# Side-chain substitutions in a minibinder against a Morganellaceae helix-turn-helix protein

A tryptophan in a loop near the target's N terminus stood out in this site, its broad ring surrounded by side chains from two binder helices. The target was a DNA-binding helix-turn-helix protein from Morganellaceae, and the binder was a 66-residue, three-helix miniprotein. All structures and outcomes here were computed rather than measured, so real binding may differ.

Target sequence: MSLWKNPDSPLGITGFKDRLNTLIDKNSIRSFASECGISDATIRKYLSGQSLPGIDKVEAIVKYTGCSLEWLVTGKGTQQPAPPNNVTPKEIEAGWDYIFKSLTLEEKHRVISTFNRGGLQALFAEDILDTSRMISNLYQDV

Starting binder: SLSEEEKRRIRAGLLFKFALYKNRYPGKNPKYVLRFAAMAYAEQLESEEKKEYVAELYEEISRRLQ

Computed backbone of the complex, before any changes:
């Protein structure tokens, strides 16, 4: 699957054209160029390897796409930037909401009941971590 | 094949990652933000089957974005 792989490209500036092509993917070159504030002709020169962008053009591409600067320029690492490591309280609450919304009514009830009986520590009991064994015991080793 | 529970969990995980990326990379094209969130989330998954499902979700959601 092409989405999950950064296609092989030469490390360093030699592979810039290949990484730019990967970044644009199936999108219109004209649209990509317009959004970056770079002429269509200039983007096509980059894609052919006829020229390399200056720092200002690299910045414009990264600003528009949000891709990893290091990957775009050097080929090292991955196309996507590093995921956020520190999460704000607001982001934590949103993440909880997404998780909770993904549960069935029965699962929600189980989580709430477990917490109400034994607090946070009860949620991390071995039985919660071993869902496969719990299901197996219910069906007597299915 | 993936159970419905597994599919729901994967969708929630992708949407959370997407929300985090949108908040931390404001002003970026949301289709790129979604693509990068999907790539980052897929790296955390242990099976090719789950990664394939993330790709399906990415395509579905991306078509709905402007």
């Amino acid at each position: 699957m092409s989405l999950w792989k950064n296609p092989d490209s030469p490390l360093g500036i030699t592979g810039f054209k290949d990484r730019l092509n990967t970044l644009i993917d199936k999108n219109s070159i004209r649209s990509f160029a317009s959004e970056c504030g770079i002429s269509d002709a200039t983007i096509r020169k980059y894609l052919s390897g006829q020229s390399l962008p200056g720092i200002d053009k690299v910045e414009a591409i990264v600003k528009y796409t949000g891709c990893s600067l290091e990957w775009l320029v050097t080929g090292k690492g991955t196309q996507q930037p590093a995921p956020p490591n520190n999460v704000t309280p607001k982001e934590i609450e949103a993440g909880w909401d997404y998780i909770f919304k993904s549960l069935t009514l029965e699962e929600k009830h189980r989580v709430i009941s477990t917490f109400n009986r034994g607090g946070l520590q009860a949620l991390f009991a071995e039985d919660i971590l071993d869902t496969s064994r719990m299901i197996s015991n219910l069906y007597q080793d299915v | 094949s993936l159970s419905e529970e597994e599919k729901r969990r994967i969708r929630a995980g992708l949407l959370f990652k997407f929300a985090l990326y949108k908040n931390r990379y404001p002003g970026k094209n949301p289709k790129y933000v979604l693509r990068f969130a999907a790539m980052a989330y897929a790296e955390q998954l242990e099976s090719e089957e789950k990664k394939e499902y993330v790709a399906e979700l990415y395509e579905e959601i991306s078509r709905r974005l402007q």

Binder A38, M39, A42, V54 and A55 gathered around that tryptophan, target W4. Binder Y32 and F36 lay against target L23 and the stretch from Y64 to C67, while helix 1 followed the proline-rich loop around target P81. Each variant was compared with the template, meaning the best design up to that point.

## G27Y and K28R

The paired substitutions G27Y and K28R were predicted to be neutral. In the binder's loop, K28 had hydrogen-bonded to the backbone of target K63, and arginine bonded to that of G66 instead. Binder Y27 found no lasting partner, and the template was kept.

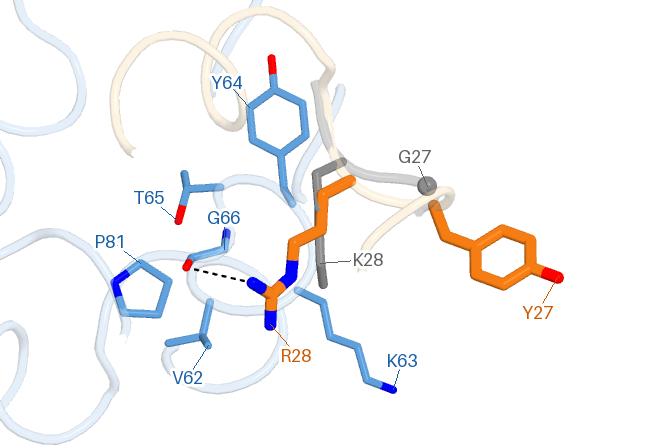
G27Y and K28R near target K63 and G66, with old side chains gray, new ones orange and target residues blue. Dashes in these pictures mark polar contacts in a single prediction; a bond that most other predictions lack is treated as absent in the text.

## F36D and V54L

Predicted affinity fell sharply with F36D and V54L. Binder F36 had nestled among target L23, G66, C67 and Q79 to P81, while V54 touched target W4. The variant could not be placed reliably. Burying a carboxylate may have been costly, but the two substitutions were not separated.

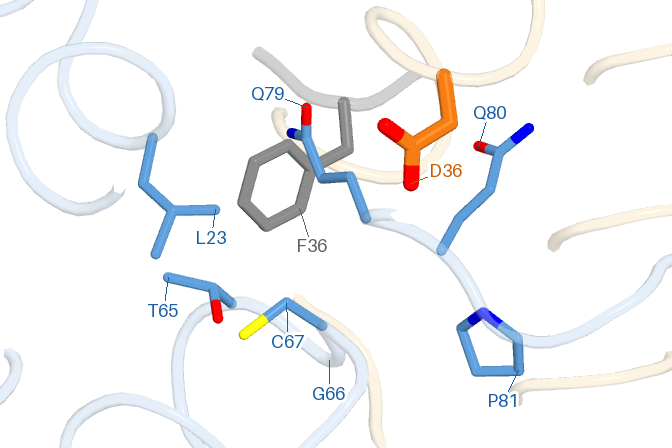
F36D among target L23, G66, C67 and P81.

## A12G and F36Y

Together, A12G and F36Y came out behind in the prediction. The tyrosine gained hydrogen bonds to the backbone of target T65 and C67, but binder N29 lost its backbone bond to target Y64, and binder Y32 lost contact with target F32. Accommodating the hydroxyl may have disturbed these neighbors. Binder position 12 only grazed the target in either form.

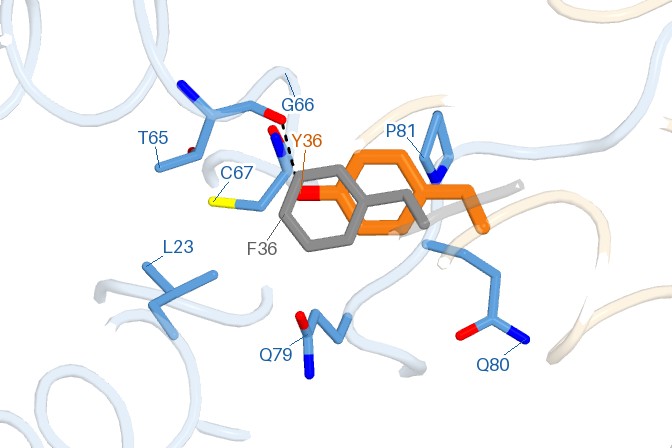
F36Y beside target T65, C67 and Q79.

## A12G and A42G

With A12G and A42G, predicted binding was essentially unchanged. Binder G42 only brushed target W4, and binder A38 and M39 also lost their hold on the ring. This edge of the tryptophan patch apparently tolerated some loosening.

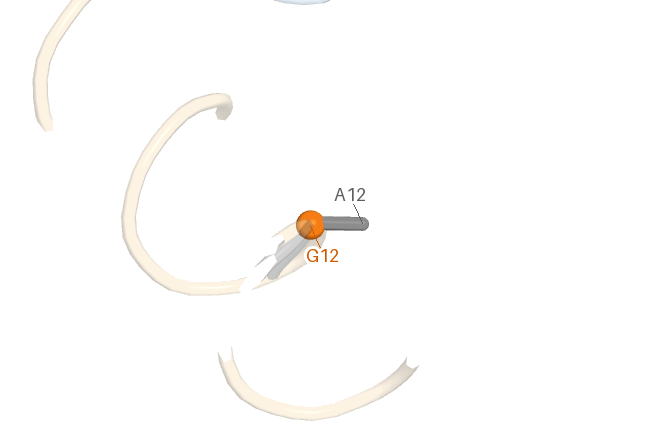
A12G, with the old binder laid onto the new pose and no target residue near enough to draw.

## R8L and F16Y

The calculation favored R8L with F16Y, and this variant became the template. Leucine gave up the arginine's salt bridge to target E107 and its hydrogen bond to the S102 backbone. Binder Y16 stayed on target G95 but exchanged Y98 for I99, and binder R24 gained a bond to the backbone of target N85. The contacts did not clearly explain the gain, and neither substitution could be credited alone.

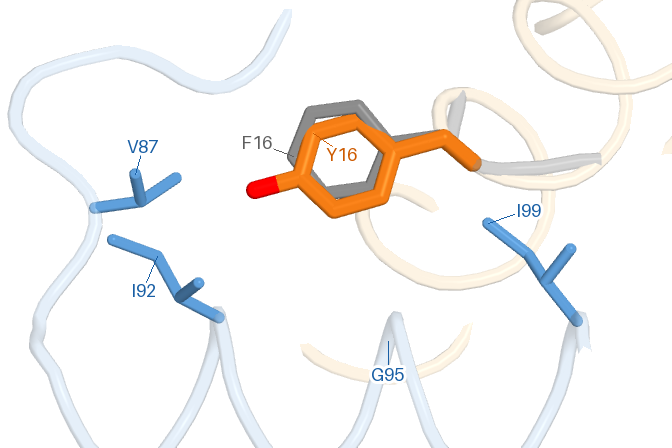
F16Y near target G95 and I99, with the old binder laid onto the new pose.

## E5S and Y32F

Combining E5S with Y32F left predicted affinity about level. Binder position 5 had no persistent contact before or after. Phenylalanine lost the tyrosine's hydrogen bond to the backbone of target L23 but still rested against target L23, F32, Y64 and T65. Neither substitution was carried forward.

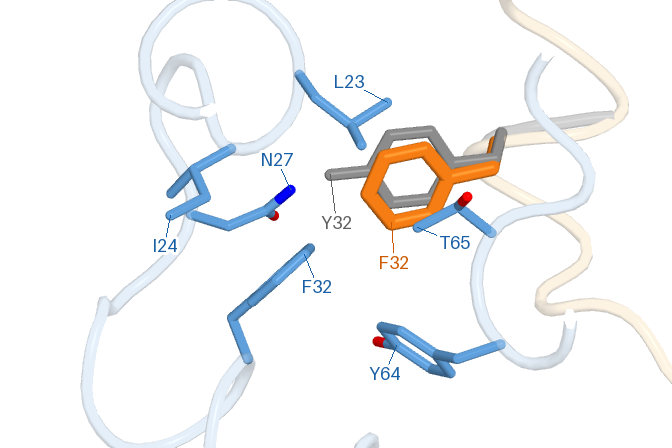
Y32F among target L23, F32, Y64 and T65.

## Y32N

Y32N was predicted to be strongly deleterious, and no dependable bound arrangement emerged. A small, polar asparagine probably could not replace the ring that had covered target L23, F32 and Y64.

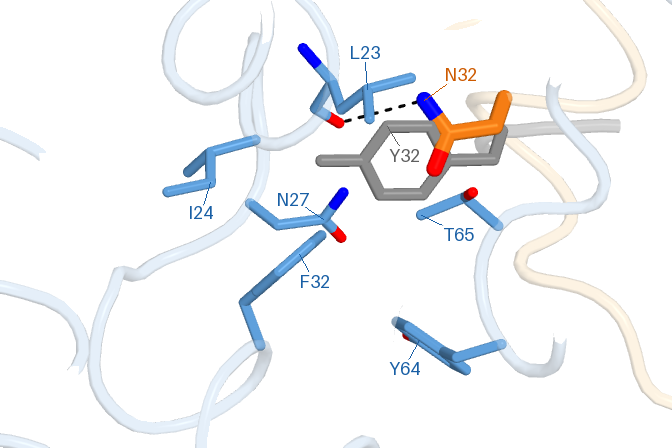
Y32N with target L23, N27, F32 and Y64.

## Y32F

On its own, Y32F was neutral in the prediction, so the template stayed. The ring's packing again survived without the bond to target L23. Set beside Y32N, this suggested that the aromatic ring mattered much more than its hydroxyl.

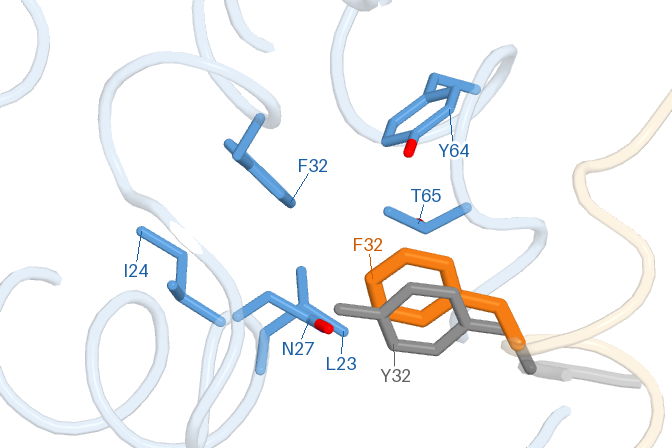
Y32F beside target L23, F32 and Y64.

## K28A

Predicted binding improved with K28A, which joined the template. Lysine had bonded to the backbone of target K63 and leaned on G66, whereas alanine only skimmed that stretch. Binder Y25 and N29 also lost hydrogen bonds, so the contacts did not account for the gain. Perhaps a small residue let the loop settle more easily.

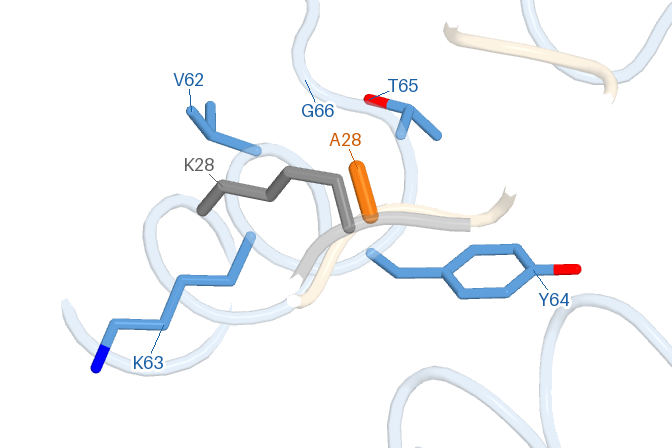
K28A next to target K63 through G66.

## Y58L

Y58L made no appreciable difference to predicted binding and was not retained. Tyrosine had lain against target L3, and leucine met W4 instead, plausibly an even trade of nonpolar contacts.

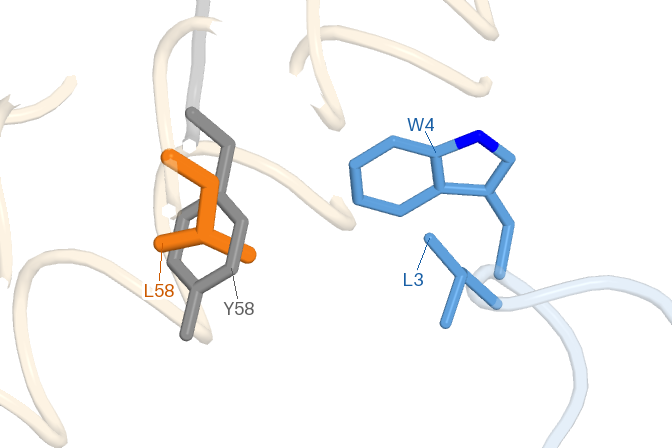
Y58L with target L3 and W4.

## K22Y and M39E

The variant carrying K22Y and M39E came out far behind in the prediction. Binder Y22 gained packing against target Y98. Glutamate touched target W4 but lacked methionine's contacts with L3, Q79 and Q80, and binder E43 lost its bond to target Q80. A charge may have been a poor fit at this packing position, although M39E was not tested alone.

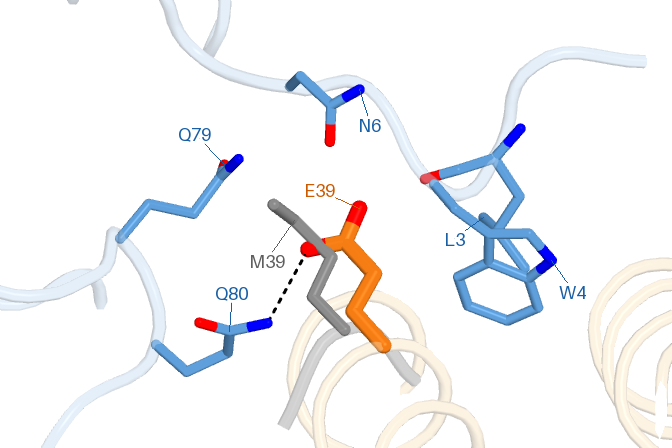
M39E among target L3, W4, Q79 and Q80.

## L15V and Y16I

L15V together with Y16I reduced predicted binding. Isoleucine lost the ring's contact with target G95 and scarcely reached I99, while valine met target I99, T131 and I135 as the binder shifted. Adjacent beta-branched residues may have suited this helix face poorly.

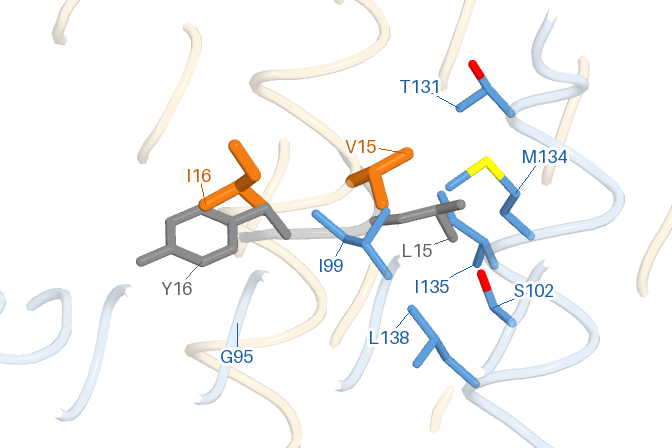
L15V and Y16I near target G95, I99, T131 and I135.

## F36Y and M39W

The combination of F36Y and M39W was heavily disfavored by the calculation. Tyrosine bonded to target T65 and Q79 but left L23, and tryptophan spread over target W4 to N6. Binder R35 lost its bonds to the backbone of target T22 and L23, suggesting that the added bulk unsettled helix 2.

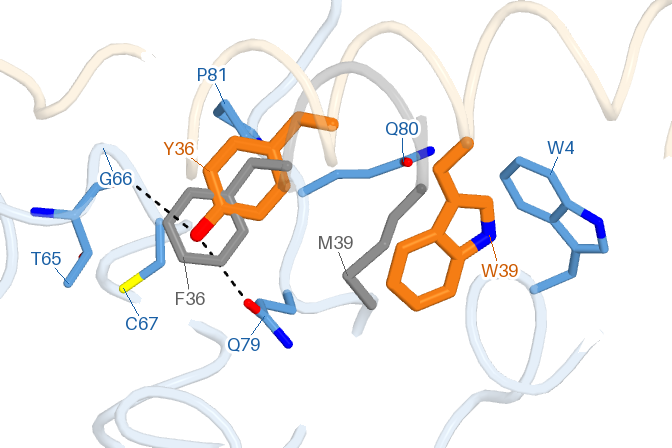
F36Y and M39W with target W4, T65, Q79 and Q80.

## A28W

A28W caused a large fall in predicted affinity. Where alanine had made only glancing contact, the indole pressed on target G66 and P81. Binder Y25 lost its own contact with P81, and binder Y32 its bond to target N27. The large ring probably competed with its neighbors for space.

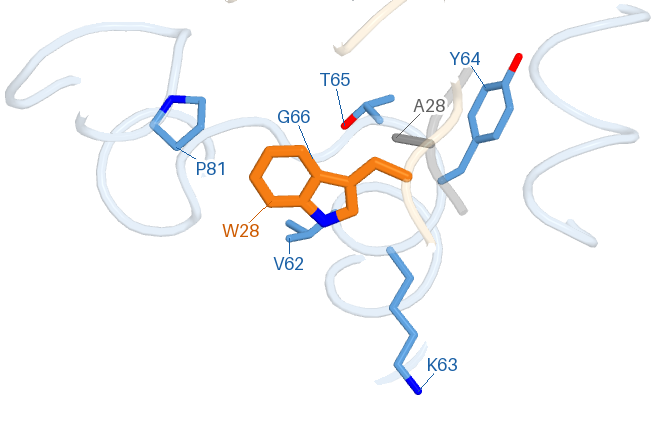
A28W near target G66 and P81.

## N23Y and F36Y

Pairing N23Y with F36Y was predicted to be deleterious. Binder Y23 lay against target K90 and E91, a fuller contact than asparagine had made. Binder Y36 again bonded to target Q79 while leaving L23, and binder R35 lost its bond to target T22. The added contacts apparently did not repay the losses.

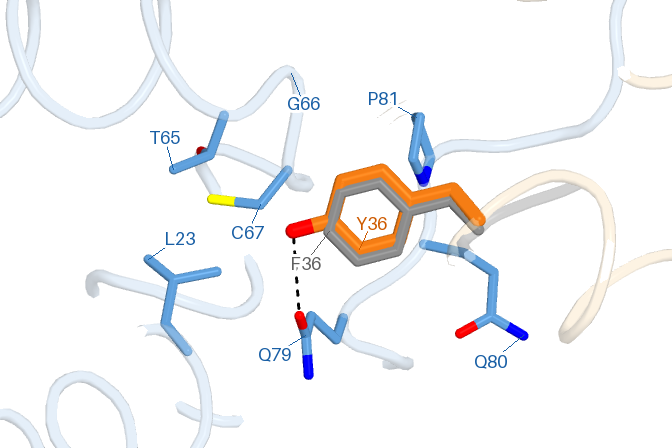
F36Y beside target L23, Q79 and P81.

## F36Y and I61F

Predicted affinity fell with F36Y and I61F. Binder position 61 stayed clear of the target, while Y36 bonded to target Q79 and binder M39 lost its contact there. Every variant containing F36Y had fallen behind, which implicated the tyrosine without isolating it.

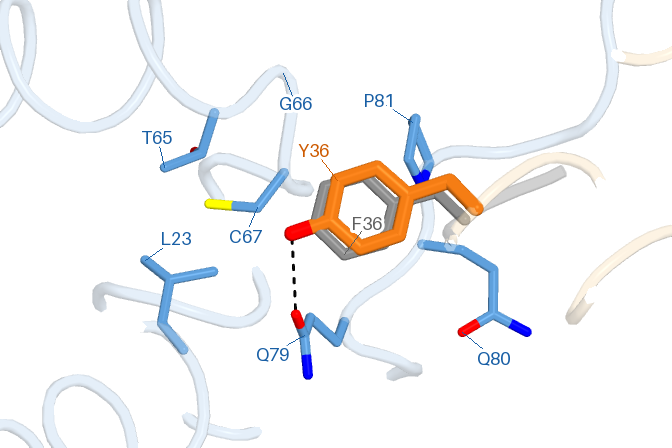
F36Y with target G66, C67 and Q79.

## A28F and Y32S

A28F with Y32S greatly reduced predicted binding, and the complex was too uncertain for its contacts to be read. The pair added bulk at binder position 28 and removed the ring at 32. Judging from A28W and Y32N, either could have been responsible.

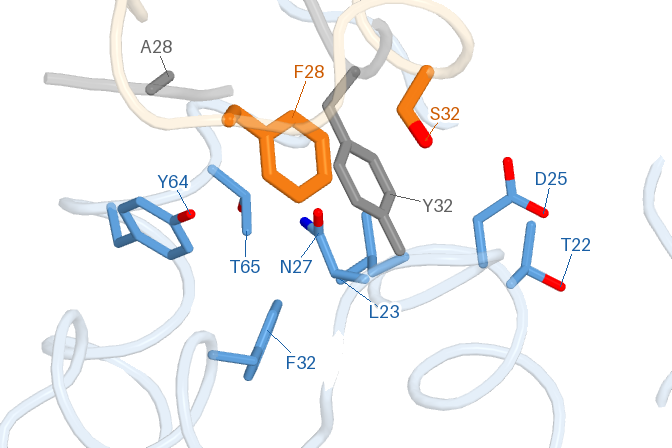
Y32S and A28F with target L23, F32 and Y64.

## Y32F and F36N

Y32F and F36N together came out ahead in the prediction and were kept. Binder F32 gave up the hydroxyl's bonds but held on to target F32, Y64 and T65. Asparagine traded much of the old ring's packing for hydrogen bonds to the backbone of target T65 and G66, while still touching Q80 and P81. Because Y32F had been neutral on an earlier template, F36N was the likelier contributor, though it was never tested alone. A compact amide can donate hydrogen bonds without tyrosine's bulk or aspartate's charge.

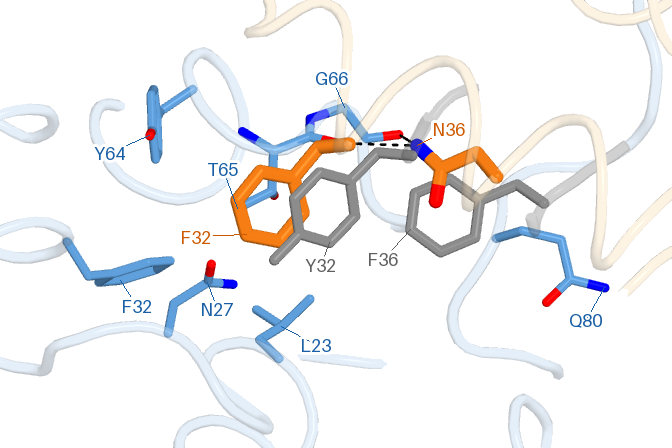
F36N and Y32F among target F32, Y64, T65, G66 and Q80.

## The resulting design

The best design carried R8L, F16Y, K28A, Y32F and F36N, and its predicted binding was much improved over the start.

Final binder: SLSEEEKLRIRAGLLYKFALYKNRYPGANPKFVLRNAAMAYAEQLESEEKKEYVAELYEEISRRLQ

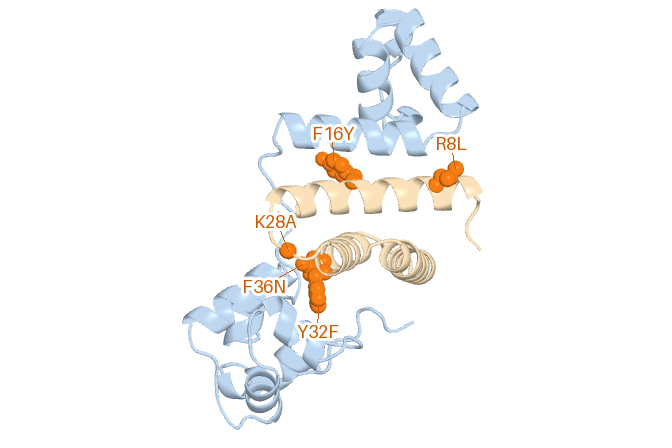
The whole final complex, with the target pale blue, the binder pale orange and side chains that differ from the start as orange spheres.

## What this target wanted from a binder

The predictions favored an aromatic ring at binder position 32, with or without a hydroxyl, and a small residue at 28. At 36, asparagine paired with binder F32 did best, reaching the backbone of target T65 and G66. On helix 1, they favored leucine at 8 together with tyrosine at 16.

Around these positions, binder Y21 and R24 held the target's proline-rich loop, binder N23 and R24 engaged target E91, and binder R35 bonded to the backbone of target T22 and L23. Nonpolar side chains, including binder M39, V54 and A55, covered target W4.

The calculation disfavored small polar residues at binder position 32 and large rings at 28. It also disfavored aspartate or tyrosine at 36, glutamate or tryptophan at 39, and beta-branched residues at 15 and 16, although these were seen only in paired substitutions. A new contact was worth judging by what its neighbors lost to make room for it.